The target is the UPF0336 protein C1706_04730 from Actinomycetes.

Target sequence: MSLSDAHVGRTYPATRPYLVSREKIAEFARALGDDNPAYAGDRPQAPPTFAAVLAAQAWDALFSDPELDMKLAQTIHGDQRFAWRRPLRAGDEVVARLTIDKVRSRGASAFVTVSVALSTSAGESLVTATSTLLHTWPEVTA

Starting minibinder sequence: EDWELLKKEKSKDEIIFEVKFKGKKIIFIVKLLEKEGDIIIKLEIRPESLEELKGVPAEDILDIITSMNINFN

Computed backbone of the complex, before any changes:
């Protein structure tokens, strides 16, 4: 069996908590070439795309689900959306939970919408990262 | 494999990144929105055709997104 609309609403266990550190924020900001003072100080905020790194960790559950028969290498990333309640900040202990929001099959392919809810270990909602993916199962005939 | 920034055009609420990766041109249109109290960043990924993405798995696109400096100031 492979991914279908029957899997809509499936939510996977949260990732292990990730502690957002000042040092990692500074490292990330330097790699971006962005010296915005918001990324420095006692409790800096993380650059926006830092959330993408944490959200991607939740994708492992999707590609490890044997009922879906999905492989990351056969997946094209479509549109990406981030919706913040607040920025991530140094000291946040973040967990990520992936939900399958929508599946639309098209031949040997499916458009899949997944959302990853990023929250603190204490349950405070931080950001939702929503991705549209196009997965293609390989042709079985030449 | 590294991506190359060909062009970046920035306005108040939109940034367009023109990227070259594995010989393919990919346009990322990044929009800043506010809706119901939330700050929203949307990335639209525009290859010239779907055929151009066959050799670019999602992991590579995600690496490009995480490497973008998305700053609307």

All structures and binding changes here are computed predictions, unconfirmed by measurement.

What happens when the binder takes I45T in strand 4 and N69I in a loop? The mutant scores far below its parent, the starting design. I45 lay against target G78, with a backbone hydrogen bond to D79, while N69 rested on target L32 and D34. The mutant cannot be placed reliably on the target, so neither mutation can be singled out.

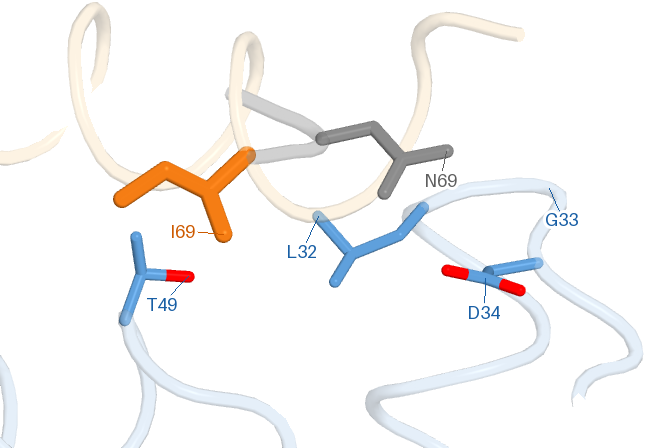
N69I overlaid on the parent's pose, with the old side chain gray, the new one orange, and target L32, G33, D34 and T49 blue. Here and below, any dashes link polar atoms that lie close in one sampled model; the discussion ignores those that don't recur across predictions.

How do I41L and L43I in strand 4 fare alongside the loop mutation E48K? They are favored by the calculation, and this mutant becomes the parent. Both strand residues keep their backbone pairing, 41 with target F82 and 43 with target Q80. L41 exchanges target P48 for F82 while holding W84, and I43 gives up its F82 contact. K48 has no stable partner, but binder L50 and E51 now reach target L134. Nonpolar repacking may help, though no mutation is tested alone.

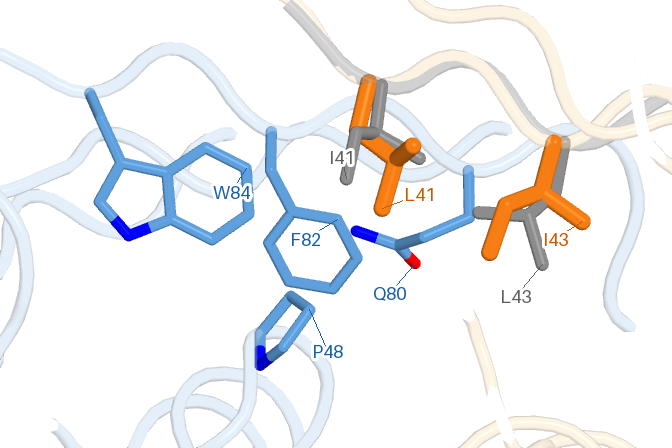
I41L and L43I beside target P48, Q80, F82 and W84.

What follows from L62S in helix 1 and I70M in a loop? Predicted affinity is about unchanged, and the parent stays. L62 packed against target W59 and H77, whereas serine hydrogen-bonds to H77. M70 settles on target T49, which isoleucine only grazed. These new contacts may offset the lost packing.

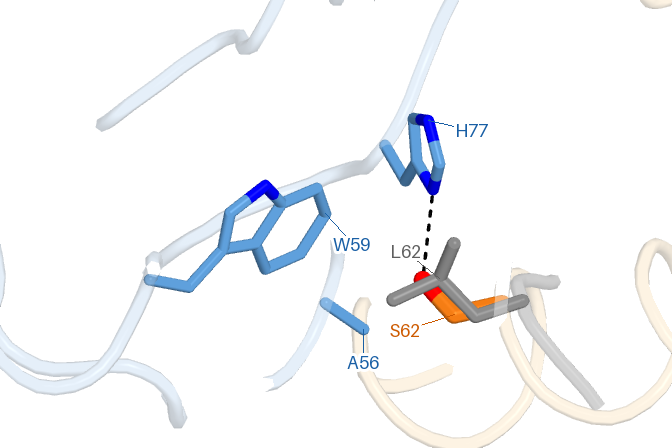
L62S near target A56, W59 and H77.

How does the binder respond to D38Y in strand 4, L50A in a loop and A58G in helix 1? The modelled interface deteriorates sharply. Y38 packs against and hydrogen-bonds to target R85, but the salt bridge is gone. A50 loses target G78 and only brushes L134. G58 keeps its backbone bond to target T75 but has no methyl group to set against T75, I76 and H77. Lost charge pairing and thinner packing could both contribute.

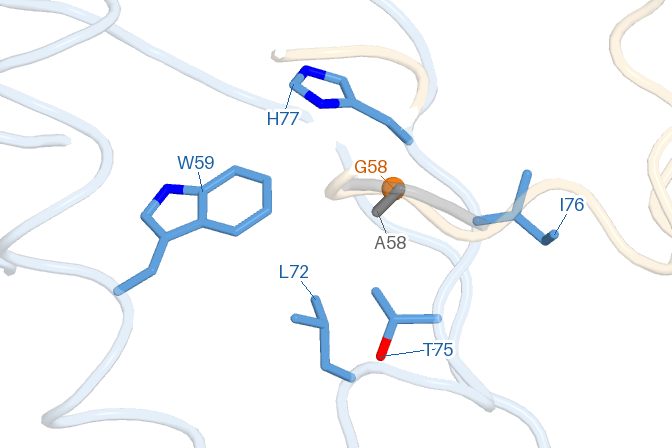
A58G among target W59, T75, I76 and H77.

What if A58G comes instead with L53K in a loop and I65Q in helix 1? The predicted loss is large. In the parent, L53 covers target I76, A58 sits on target T75 through H77, and I65 lightly meets target T49, H77 and Q80. No dependable bound arrangement emerges for the mutant, so blaming the removal of nonpolar surface remains an inference.

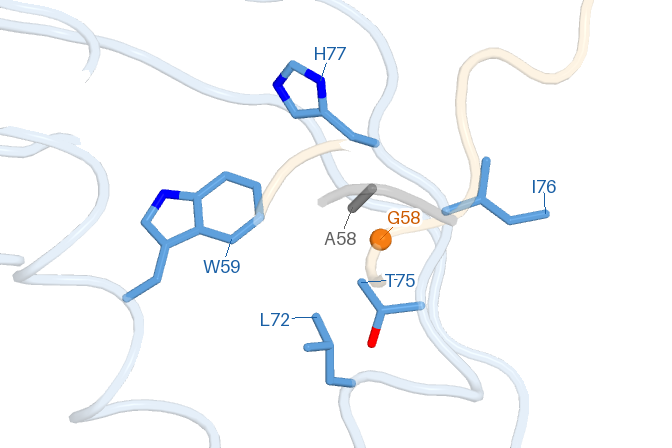
A58G with target W59, L72 and T75 through H77.

What does I43T do on its own in strand 4? It is expected to reduce affinity greatly. I43 both pairs with the backbone of target Q80 and packs against that residue; with threonine, the model finds no convincing way to dock the binder. Threonine offers the same backbone groups but is smaller and polar, suggesting that this position needs hydrophobic bulk.

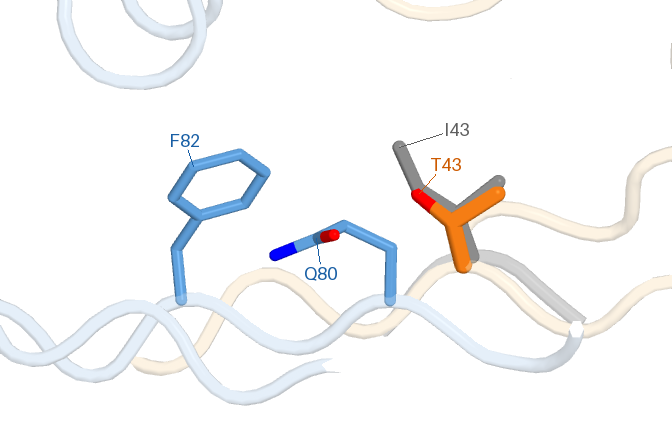
I43T next to target Q80 and F82.

What comes of reversing a charge in helix 1 with E59K? The result is a predicted gain, and K59 is carried forward in the new parent. Glutamate and lysine alike only skim target L72, so the contacts do not explain the benefit, although it belongs to this mutation alone.

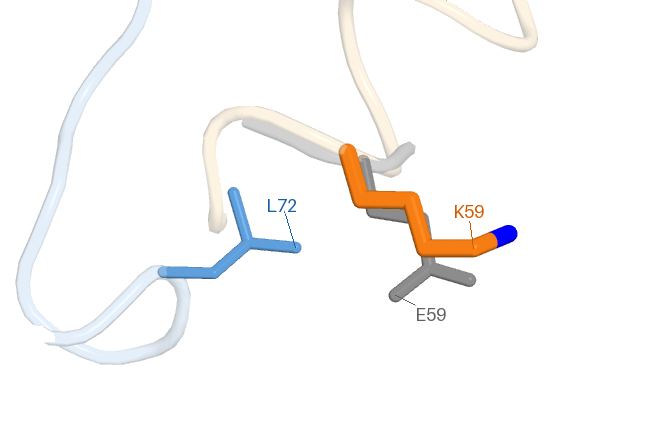
E59K beside target L72.

How do T66K in helix 1 and N71K in the following loop compare with the parent? The pair scores below it. K66 retains the backbone bond to target T49 and the packing on V53, and adds A52. At 71, a hydrogen bond to target D34 becomes a salt bridge. Binder I70, however, leaves target T49. Placing a charge against nonpolar target A52 and V53 may be costly, but the two effects cannot be separated.

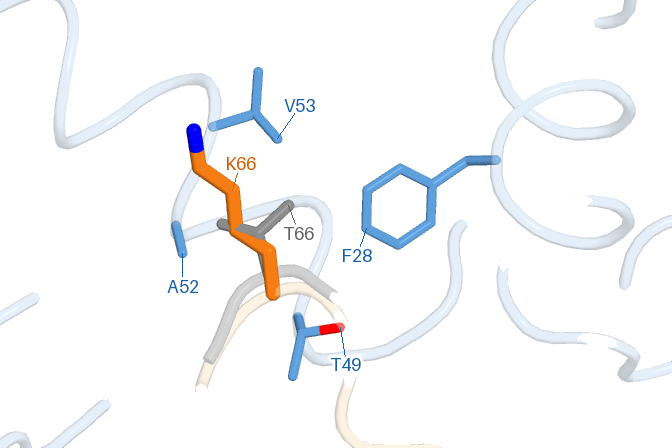
T66K near target F28, T49, A52 and V53.

What is the effect of the loop mutations L50I and K54D? They are disfavored by the calculation. I50 keeps leucine's contacts with target G78 and L134 and adds I76 and F111, while binder residue 54 hardly meets target I76 in either form. The contacts offer no clear cause, and touching more residues does not guarantee a better prediction.

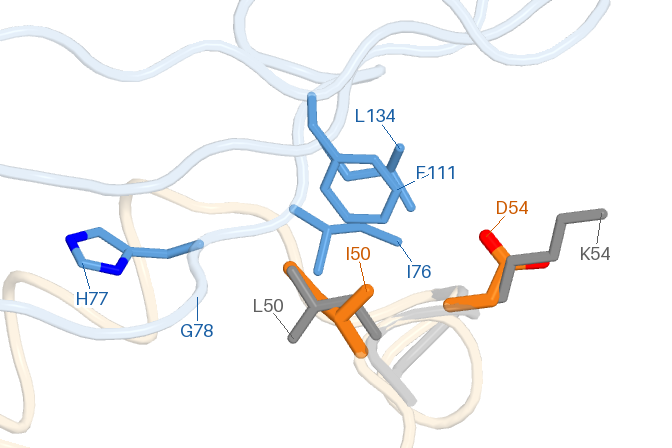
L50I and K54D with target I76, G78, F111 and L134.

Does moving a side-chain branch with L62I matter in helix 1? The mutant scores about level with the parent and is not kept. Isoleucine preserves packing on target A56 and W59 and adds H77. Meanwhile, binder A58 loses target I76 and binder N71 loses its hydrogen bond to target D34, perhaps balancing the addition.

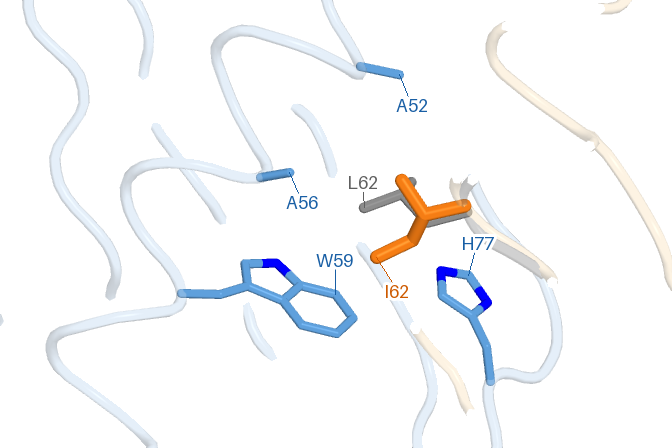
L62I among target A52, A56, W59 and H77.

Where do D38N and I45E in strand 4, plus N69G in a loop, lead? They bring a large predicted loss. Neutral N38 cannot keep the salt bridge to target R85, and G69 no longer rests on target D34. E45 packs against and hydrogen-bonds to target H77, but gives up G78 and the backbone bond to D79. An acid may be unwelcome so near target D79, though any of the mutations could be responsible.

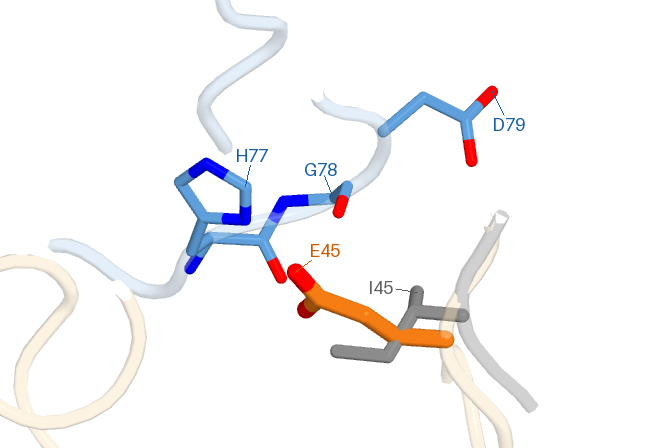
I45E beside target H77, G78 and D79.

How does I65A in helix 1 perform with the loop mutations E51Y and I70L? The calculation strongly disfavors the combination. A65 no longer reaches target Q80, Y51 loses glutamate's contact with target L134, and L70 stays on target T49. Binder I43 also stops packing against target Q80, so reduced coverage there is one plausible cause.

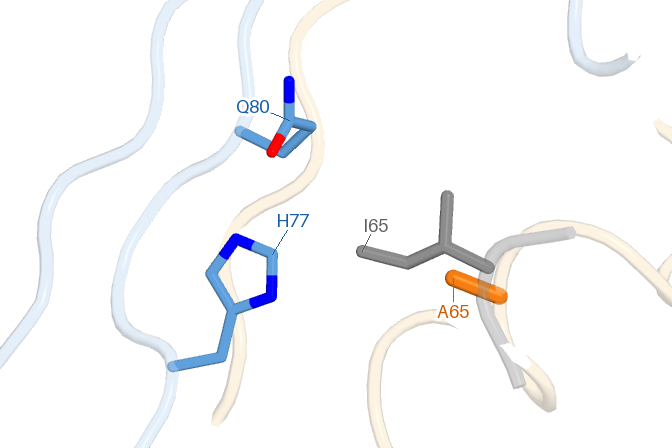
I65A near target H77 and Q80.

What do the aromatic mutations I43Y in strand 4 and L50W in a loop change? Expected affinity stays much the same, and the parent is retained. Y43 maintains backbone pairing and packing with target Q80 and also reaches F82. W50 lies on target Q74, I76 and T136, where leucine used G78 and L134. At least in this combination, position 43 appears to accept a ring, consistent with a need for bulk.

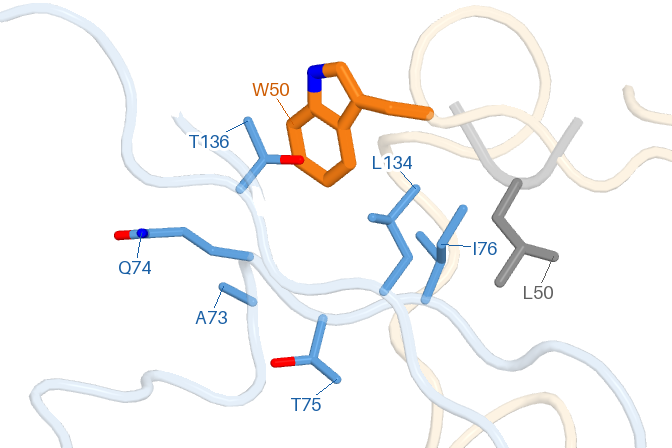
L50W with target Q74, I76, L134 and T136, the parent overlaid on the mutant's pose.

What happens with P57N and M68L, in the loops flanking helix 1? The modelled interface improves, making this mutant the parent. P57 only grazed target T75, whereas N57 rests on target L72. Like methionine, L68 makes only glancing contact with target L32 and T49. Elsewhere, binder I43 gains target F82, and binder I45 gains target H77 while losing its backbone bond to D79. Binder K48 forms a salt bridge with target D79, but that also appeared in strongly disfavored mutants. Neither mutation can take sole credit.

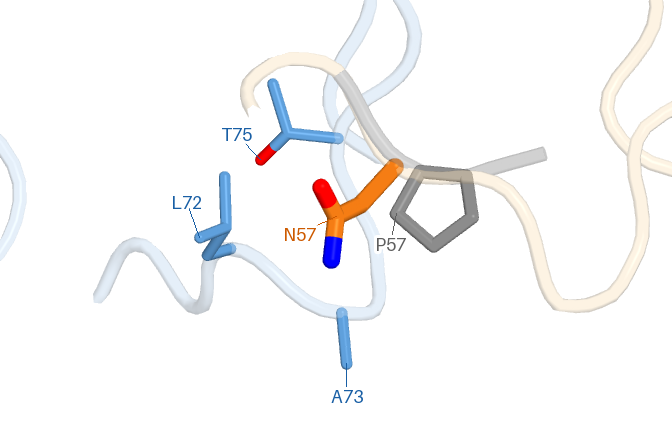
P57N beside target L72, A73 and T75.

How does strand 4 take L41Y, I43L and I45M together? The set is expected to reduce affinity. Residues 41 and 43 keep their backbone pairing, and Y41 shifts its packing from target F82 to P48 while retaining W84. M45 only brushes target H77 and G78, where isoleucine packed, and binder E44 comes near the similarly negative target D79. Looser packing and repulsion may both play a part.

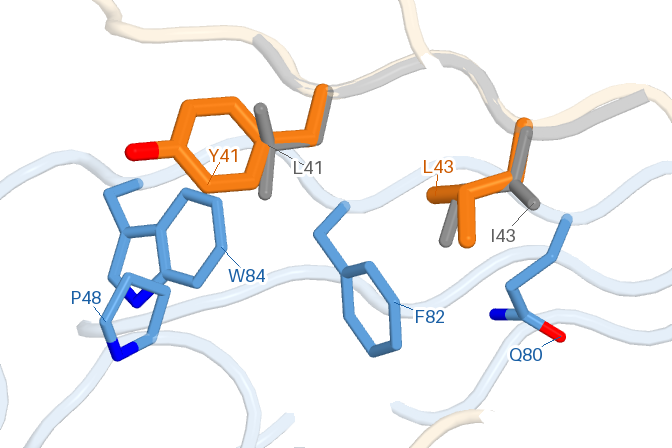
L41Y and I43L with target P48, Q80, F82 and W84.

What difference does I39M make in strand 4? The calculation sees essentially none, so I39 remains. Both residues pair with the backbone of target W84 and lean against it, suggesting that either nonpolar side chain serves.

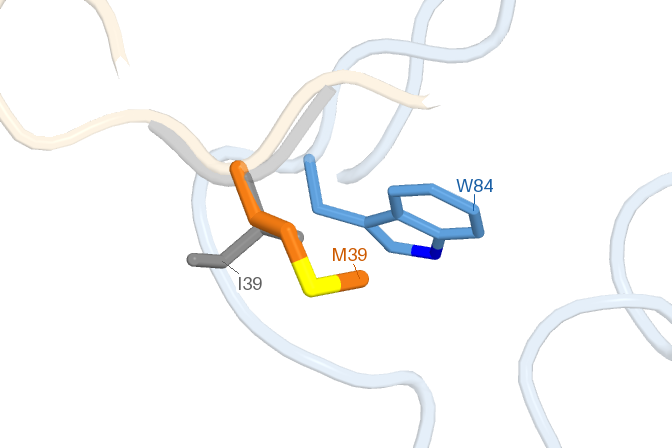
I39M next to target W84.

How does L62I behave in helix 1 now that the parent carries N57 and L68? It is again predicted to be roughly neutral and is not adopted. I62 keeps target W59 but loses A56 and H77, and binder A58 slips off target I76. The exact packing at 62 seems to matter little.

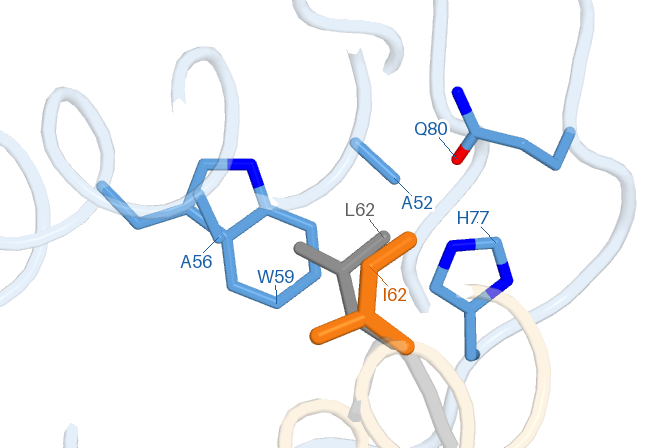
L62I near target A56, W59, H77 and Q80.

The best design overall carries I41L, L43I, E48K, P57N, E59K and M68L. It scores far above the starting design, and its interface is predicted with confidence.

Final sequence: EDWELLKKEKSKDEIIFEVKFKGKKIIFIVKLLEKEGDIILKIEIRPKSLEELKGVNAKDILDIITSLNINFN

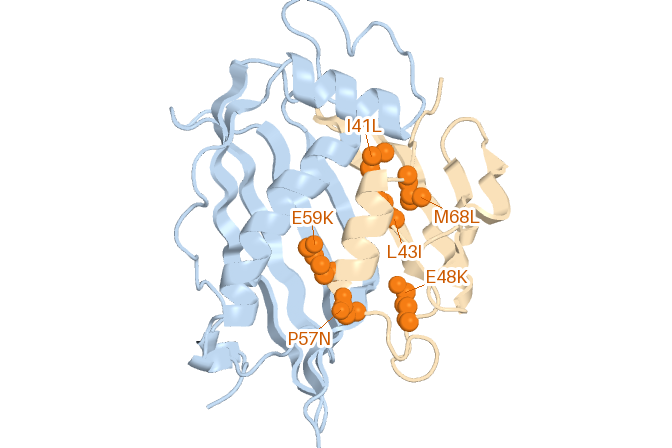
The final complex, with the target pale blue, the binder pale orange and side chains that differ from the start as orange spheres.

The predictions favor a binder whose strand 4 pairs through residues 39, 41 and 43 with the backbone of target W84, F82 and Q80. These positions suit sizeable hydrophobic side chains: isoleucine or methionine at 39, leucine at 41, and isoleucine or possibly tyrosine at 43. On either side, the best design keeps aspartate at 38 for target R85 and isoleucine at 45 for target H77 and G78, while binder L50 and L53 cover target I76.

Helix 1 supplies the other main surface, with a small A58 against target T75 through H77, a nonpolar I65 on target Q80, and an uncharged T66 by target T49, A52 and V53. Lysine is favored over glutamate at 59, N57 and L68 are favored as a pair, and position 62 is comparatively tolerant.

The clearest thing to avoid is a small polar residue such as threonine at 43. With less certainty, because these mutations came in groups, the predictions also argue against removing the acid at 38, replacing I45, putting glycine at 58, shrinking 50 or 65, and introducing lysines at 66 and 71 together.